The binder covers a mixed surface on Darcynin 1, from Actinomycetes: aromatic and aliphatic side chains from helix and strand, with charged residues at the rim.

Target: MRYGIVLTCTVTPRWLALSREERDAMRAAHLDPVFAAYADRVRARFFDAEAFNGRFSDFAVLETDDLGAYYFLVEALRDTPLVSEGHFVLGEVFLGVEDGFQAYQRALAEGAGSR

Starting design, a helical minibinder of 66 residues: SKREEFRDKVLEKLDEGRKAGDEGTEEAFAMILHAWQNDIPLTPFAIDLTRALGYPEFVEGHEALQ

The predicted pose of the binder on its target:
């Protein structure tokens, strides 16, 4: 199945107190390697959102057909100093299946089980 | 721990369903994994599907969203 994920997060005052150079170093050391390690299985795009709402500052749109890889990506992200030391707070997560109704209809046609 | 054992069993079933092309099994365990990772309740659909597939032990003690 192909999954779509929206992962929201909010940067904190601790993050905002860093210089631009310090923030760039933190991303390069801790954020980029996590996503790079899963880039063959999880596609990610990042969006600044603080200008458009007051609930979260950022979100990522993730796509994968390997939800286990996504699970471990998020666990690795939580273990970075970005999350564990309170620079980012991970927010609400939205998960869906691309064309999920059509996948369900295909399973019924193949006799894959009960409803 | 029991928590980690449950997570590992869910991941195993998810991967087995994906590799077999068994979309029903994969979807059921995707819903369980998502609820577990984000500490949210299972939906009635997730509970019913998981039981119908023959895996009631993975949804024991869970309640449908109200």
């Amino acid at each position: 199945m192909r999954y779509g994920i929206v992962l929201t997060c909010t940067v904190t005052p601790r993050w905002l107190a860093l210089s631009r150079e310090e923030r760039d170093a933190m991303r390069a050391a801790h954020l980029d390697p996590v996503f790079a390690a899963y880039a063959d299985r999880v596609r990610a795009r990042f969006f600044d959102a603080e200008a458009f709402n007051g609930r979260f500052s950022d979100f990522a749109v993730l796509e994968t057909d390997d939800l286990g890889a996504y699970y471990f990506l998020v666990e690795a992200l939580r273990d970075t100093p970005l999350v564990s030391e309170g620079h980012f707070v991970l927010g609400e997560v939205f998960l869906g299946v691309e064309d999920g109704f059509q996948a369900y209809q295909r399973a019924l046609a193949e006799g894959a089980g009960s409803r | 721990s029991k928590r980690e054992e449950f997570r590992d069993k869910v991941l195993e079933k998810l991967d087995e369903g994906r590799k077999a092309g068994d979309e029903g099994t994969e979807e059921a365990f995707a819903m369980i994994l998502h609820a577990w990772q984000n500490d949210i309740p299972l939906t009635p659909f997730a509970i019913d599907l998981t039981r119908a597939l023959g895996y009631p032990e993975f949804v024991e003690g869970h309640e449908a969203l109200q």

None of these binders has been made or assayed; structures and outcomes alike are computed. Each step edits the parent, the best design so far. Residues belong to the binder unless marked as the target's.

## Step 1: N38Q

Asn38, in helix 2, rests against target Val93. How would binding shift with N38Q?

Prediction: It would probably strengthen, and the edit is kept. Gln38 still meets target Val93, and its extra methylene may allow a more comfortable fit.

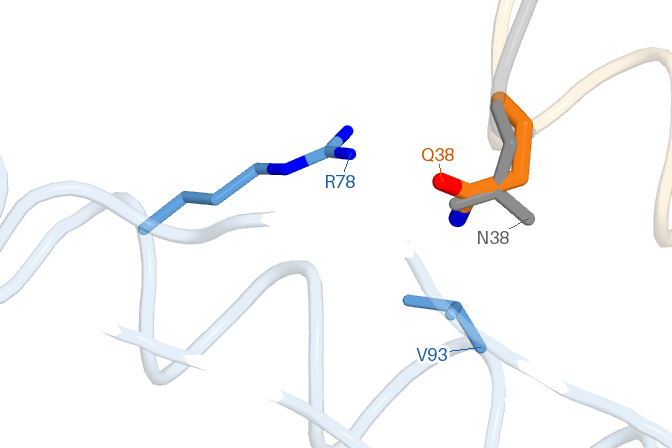
N38Q beside target Arg78 and Val93, with the old side chain gray, the new one orange and target residues blue. Only one of the repeated predictions is pictured each time, with dashes for its possible hydrogen bonds; some don't hold up in repeat predictions, and the text doesn't count them.

## Step 2: R18I and Q37M

Arg18, in helix 1, touches target Asp66. Gln37, in helix 2, lies against target Tyr71 and Val74 and makes hydrogen bonds with target Tyr71, Glu75 and Arg78. Does the R18I, Q37M variant outperform the parent?

Prediction: No, it falls far short, with no reliable bound structure. Losing a positive charge beside an aspartate may hurt, though this step cannot separate the edits.

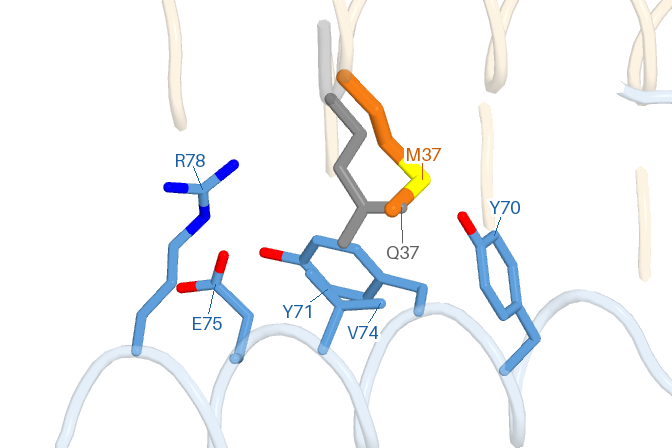
Q37M with target Tyr70, Tyr71, Val74, Glu75 and Arg78.

## Step 3: L33M

Leu33, in helix 2, sits against target Leu67 and Tyr71. Would L33M leave the design binding any differently?

Prediction: Yes, more weakly. Met33 keeps both partners, but Arg7 loses its hydrogen bond to target Tyr71. Branched leucine may fit here better than flexible methionine.

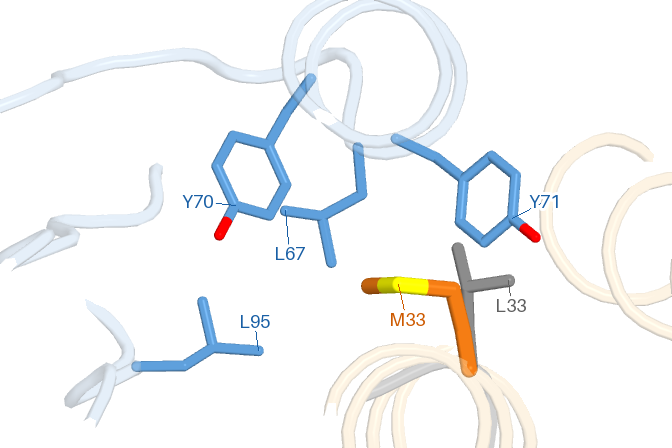
L33M among target Leu67, Tyr70, Tyr71 and Leu95.

## Step 4: F45K and D48K

Phe45 and Asp48, in helix 3, make no lasting contact with the target. With F45K and D48K, would the binder hold on more firmly?

Prediction: Yes, and both edits carry forward. Lys45 lies against target Tyr104 with a backbone hydrogen bond, and Lys48 reaches target Leu108. Glu27 also engages target Tyr104, while Gln37 loses hydrogen bonds. Lysine's long hydrocarbon stem may suit this target helix, but neither edit can be credited alone.

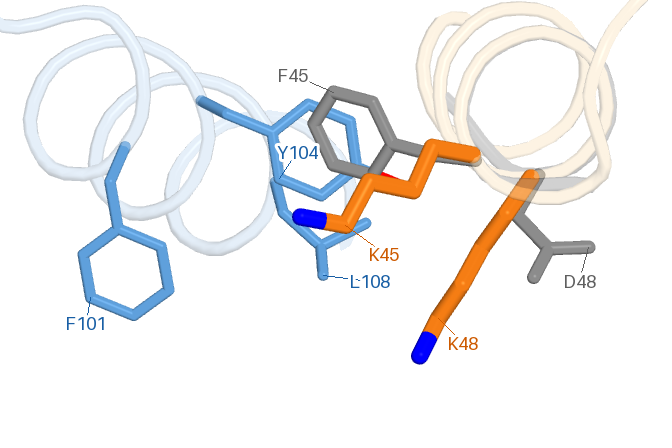
F45K and D48K near target Phe101, Tyr104 and Leu108, with the old binder laid onto the new pose.

## Step 5: A30L

Ala30, in helix 2, touches target Tyr3. What would A30L do to binding?

Prediction: It would likely weaken greatly. No dependable pose emerges, suggesting that leucine is too bulky where the helix passes close to the target's strand.

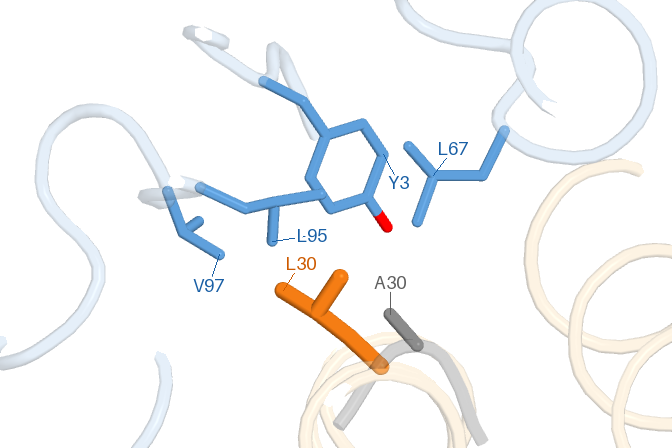
A30L with target Tyr3, Leu67, Leu95 and Val97.

## Step 6: L14W and Q38F

Leu14, in helix 1, meets target Leu67, and Gln38 meets target Val93. Does the L14W, Q38F variant bind better than the parent?

Prediction: No, much worse. Trp14 adds target Asp66 and a hydrogen bond to target Tyr3, while Phe38 adds target Val74 and Arg78. However, Arg18 loses its salt bridge to target Asp66. The rings may displace better interactions than they create.

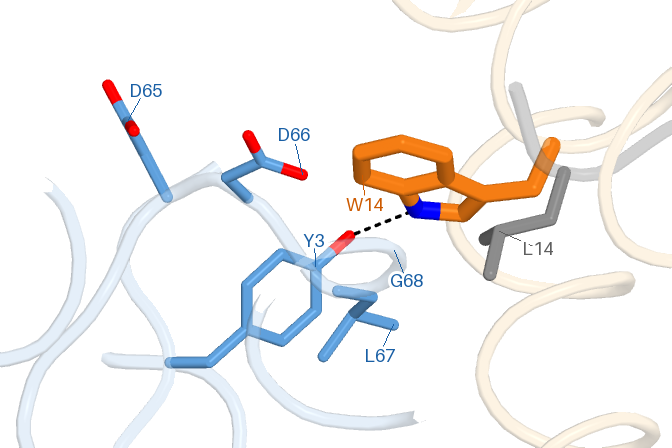
L14W near target Tyr3, Asp66 and Leu67.

## Step 7: W36Y and Q37M

Trp36 and Gln37, in helix 2, both lean on target Tyr71. Would W36Y with Q37M make any difference to binding?

Prediction: Yes, it would be far weaker. Met37 spreads over target Tyr70, Tyr71 and Val74, but Tyr36 only grazes that Tyr71, and Glu27 and Met31 leave target Tyr104. The pair may alter how helix 2 sits.

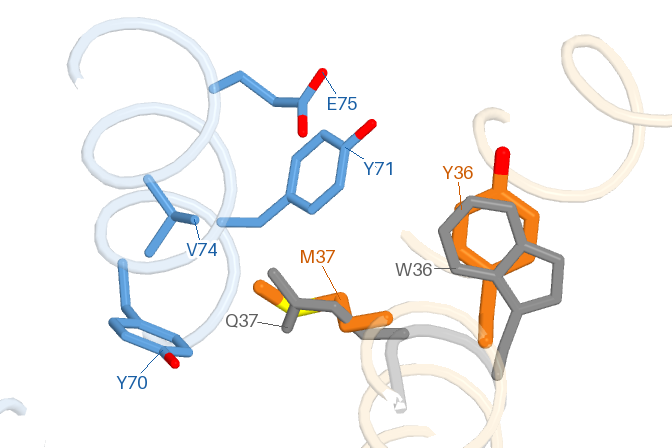
W36Y and Q37M beside target Tyr70, Tyr71, Val74 and Glu75.

## Step 8: L14I and K45Y

Leu14 contacts target Leu67, and Lys45 contacts target Tyr104. Given L14I and K45Y, would the binder grip more tightly?

Prediction: No, far less tightly. Ile14 keeps its partner, but Tyr45 hardly reaches target Tyr104 and lacks the backbone hydrogen bond. Glu27, Met31 and Lys48 also lose packing, which suggests a loosened hold on that target helix.

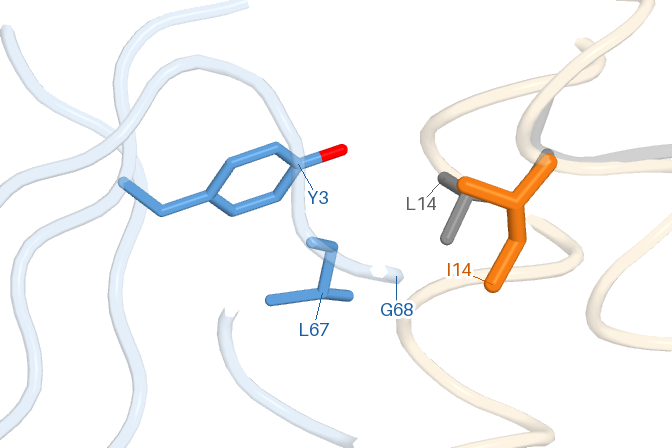
L14I with target Tyr3, Leu67 and Gly68.

## Step 9: H34I

His34, in helix 2, covers target strand residues Val93 and Leu95. How would binding respond to H34I?

Prediction: It would likely weaken. Ile34 touches target Leu67 and Leu95, and both it and Gln38 are off target Val93. A flat ring may span this strand better than a branched chain.

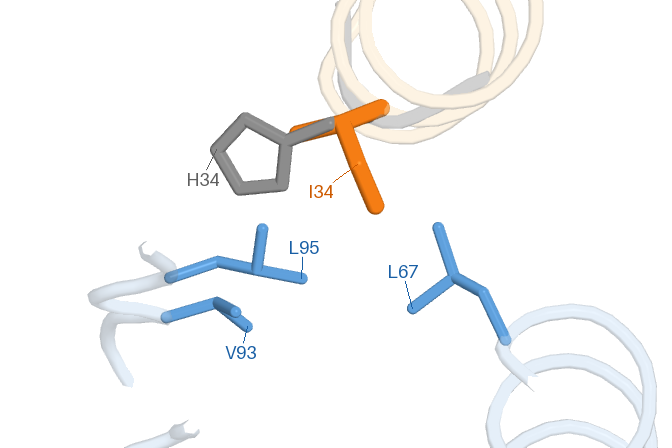
H34I among target Leu67, Val93 and Leu95.

## Step 10: L14F and L49F

Leu14 touches target Leu67, while Leu49, in helix 3, nestles among target Tyr104, Ala107 and Leu108. Does the L14F, L49F variant beat the parent?

Prediction: No, it does far worse and cannot be placed with confidence. One or both sites may lack room for a rigid ring.

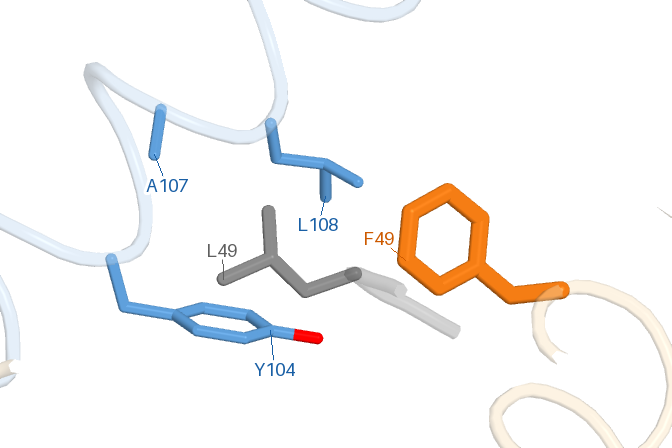
L49F near target Tyr104, Ala107 and Leu108, with the variant laid onto the parent's pose.

## Step 11: G24P

Gly24, early in helix 2, just brushes target Ala107. Would the design bind differently with G24P?

Prediction: Yes, more weakly. Pro24 contacts target Ala107 and Glu110, and Gln37 regains hydrogen bonds, while Trp36 leaves target Tyr71. These contacts do not readily explain the decline.

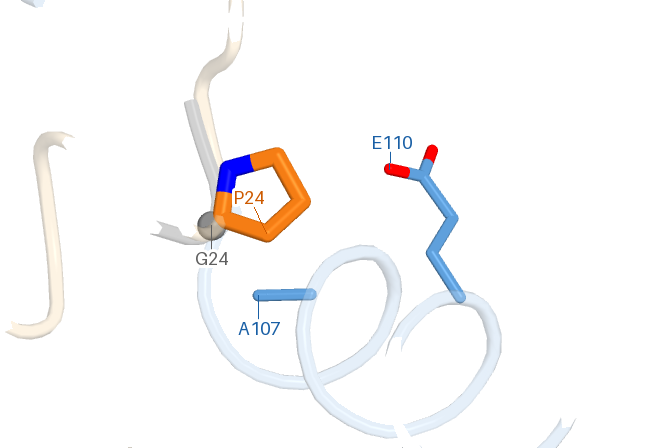
G24P beside target Ala107 and Glu110.

## Step 12: R7H and M31E

Arg7, in helix 1, lies against target Tyr71 and hydrogen-bonds to it. Met31, in helix 2, touches target Tyr104. Would R7H and M31E give a firmer hold?

Prediction: No, a much looser one, without a trustworthy pose. Histidine may be too short for the hydrogen bond, and glutamate may be costly to bury against an aromatic ring.

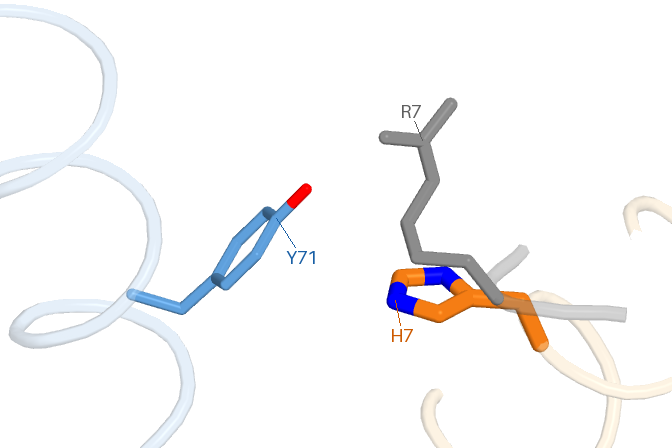
R7H beside target Tyr71, with the variant laid onto the parent's pose.

## Step 13: L11S and E27I

Leu11, in helix 1, meets target Tyr71 and Phe72. Glu27, in helix 2, touches target Met1, Ala103 and Tyr104, hydrogen-bonding to that tyrosine's backbone. How would binding shift with L11S and E27I?

Prediction: It would likely weaken sharply. Ile27 retains target Met1 and Tyr104, but Ser11 has no stable partner. Losing leucine's nonpolar cover over the aromatic rings is a plausible cause, though it is not isolated.

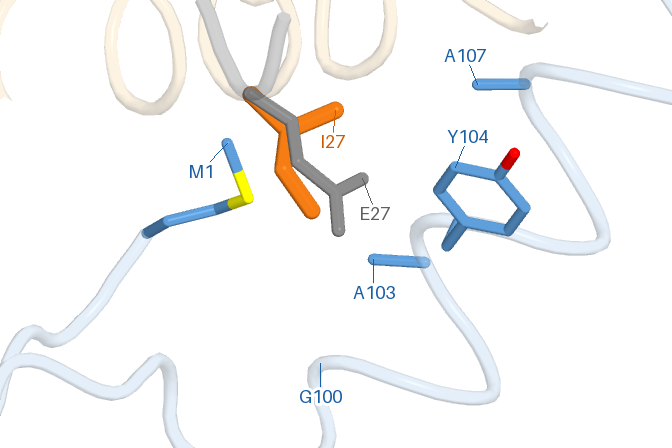
E27I with target Met1, Ala103 and Tyr104.

## Step 14: L33Y

Leu33 bridges target Leu67 and Tyr71. Does L33Y outperform the parent?

Prediction: No, it underperforms badly, and its placement is uncertain. Together with L33M, this suggests a snug site shaped for leucine.

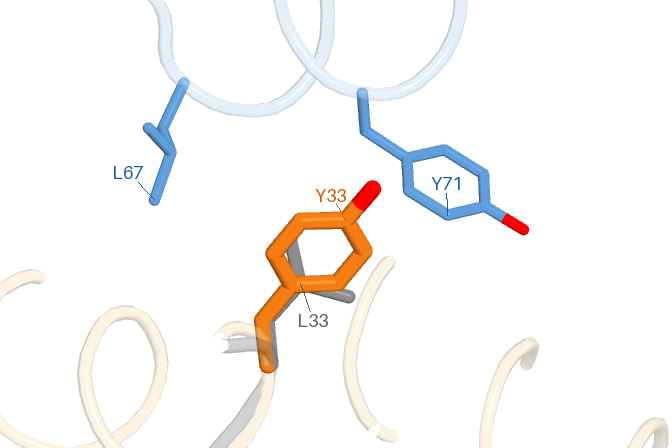
L33Y near target Leu67 and Tyr71, with the variant laid onto the parent's pose.

## Step 15: Q37M

In the parent, Gln37 touches only target Tyr71. Would Q37M alone change binding?

Prediction: Yes, it would be stronger, and the edit is kept. Met37 reaches target Tyr70, Tyr71 and Val74, a patch that probably suits a flexible nonpolar chain. This implicates W36Y in step 7 and, less surely because the parent differs, R18I in step 2.

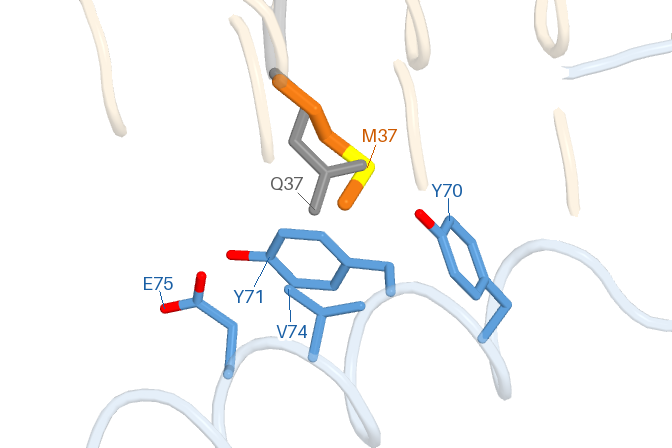
Q37M among target Tyr70, Tyr71, Val74 and Glu75.

## Step 16: E26W and K45Y

Glu26, in helix 2, touches target Met1 and Tyr3, hydrogen-bonding to the latter. Lys45 engages target Tyr104. With E26W and K45Y, would the binder hold on more firmly?

Prediction: No, far less firmly. Trp26 adds target Asp65, but its hydrogen bond to target Tyr3 now involves backbone. Tyr45 touches target Tyr104 without a hydrogen bond, and Glu27 loses contacts. The altered polar links may outweigh the added packing.

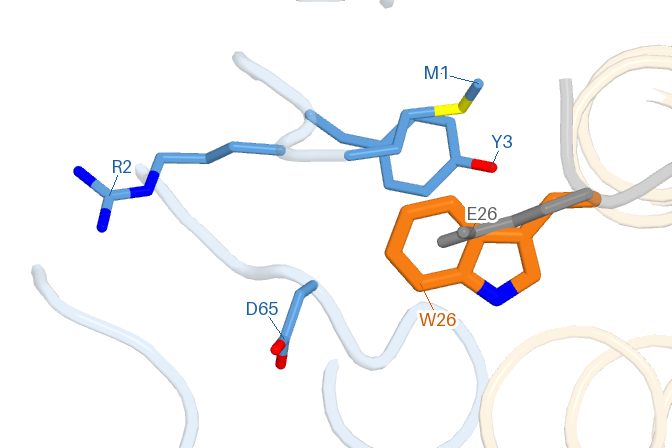
E26W beside target Met1, Arg2, Tyr3 and Asp65.

## Step 17: E27L and M31Y

Glu27 lies among target Met1, Ala103 and Tyr104, and Met31 touches the same tyrosine. Does the E27L, M31Y variant bind better than the parent?

Prediction: Yes, and it becomes the parent. Leu27 gives up a hydrogen bond but keeps those neighbours and adds target Val97, while Tyr31 stays on target Tyr104. This largely nonpolar patch may prefer leucine to a charge, although either edit could supply the gain.

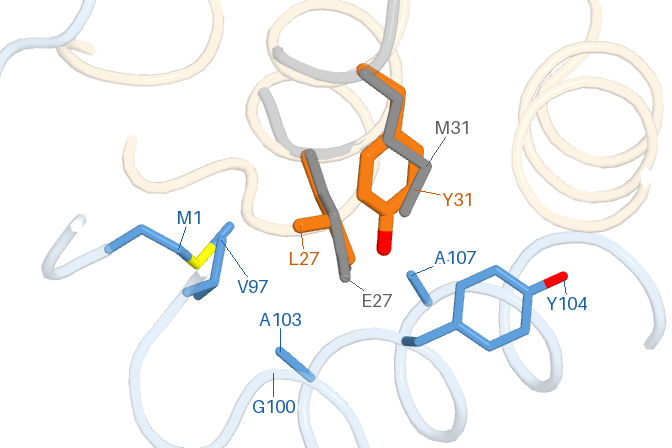
E27L and M31Y with target Met1, Val97, Ala103 and Tyr104.

## Step 18: E26K and L53P

Glu26 touches target Met1 and hydrogen-bonds to target Tyr3. Leu53, in helix 3, skims target Ala107 and Gly111. Would E26K and L53P leave the design binding any differently?

Prediction: Yes, far more weakly. Lys26 keeps target Met1 and has a backbone hydrogen bond with target Tyr3, while Pro53 makes no lasting contact. Losing the carboxylate may hurt, and proline may distort helix 3.

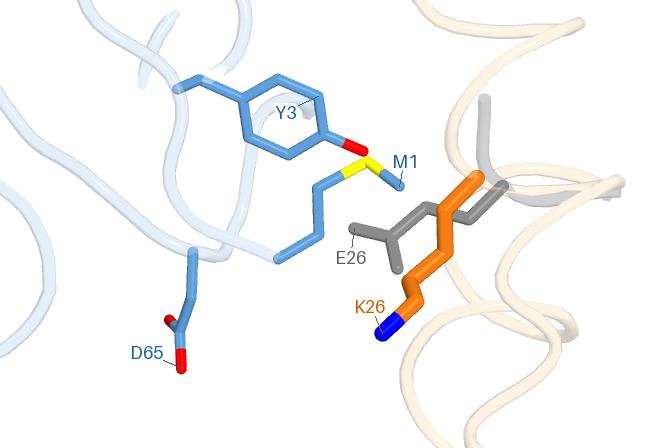
E26K near target Met1, Tyr3 and Asp65.

## What this target wants

The best design comes from step 17. It carries E27L, M31Y, Q37M, N38Q, F45K and D48K, has a confidently modelled interface, and is predicted to bind far better than the start.

Final design: SKREEFRDKVLEKLDEGRKAGDEGTELAFAYILHAWMQDIPLTPKAIKLTRALGYPEFVEGHEALQ

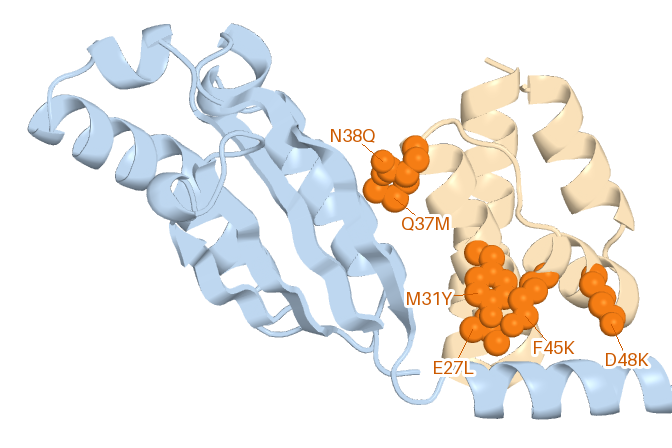
The final complex, with the target pale blue, the binder pale orange and side chains that differ from the start as orange spheres.

The predictions favor a closely fitted, mostly nonpolar face on helix 2: small Ala30 against target Tyr3, Leu33 between target Leu67 and Tyr71, and flexible Met37 over target Tyr70, Tyr71 and Val74. His34 and Gln38 suit the strand at target Val93, and tryptophan is preferred to tyrosine at position 36. Around target Tyr104 and Leu108, the favored pairs are Leu27 with Tyr31 and Lys45 with Lys48, alongside Leu49.

They also favor keeping Leu11 and Leu14 as nonpolar cover from helix 1, and keeping the polar links from Arg7 to target Tyr71, Arg18 to target Asp66 and Glu26 to target Tyr3, though these positions are only edited in pairs.

The predictions argue against extra bulk at position 30, methionine or tyrosine at 33, isoleucine at 34 and proline at 24. Less certainly, they disfavor aromatic rings at 14 and tyrosine at 45. Throughout, a side chain that fits its site is expected to serve better than one that merely touches more of the target.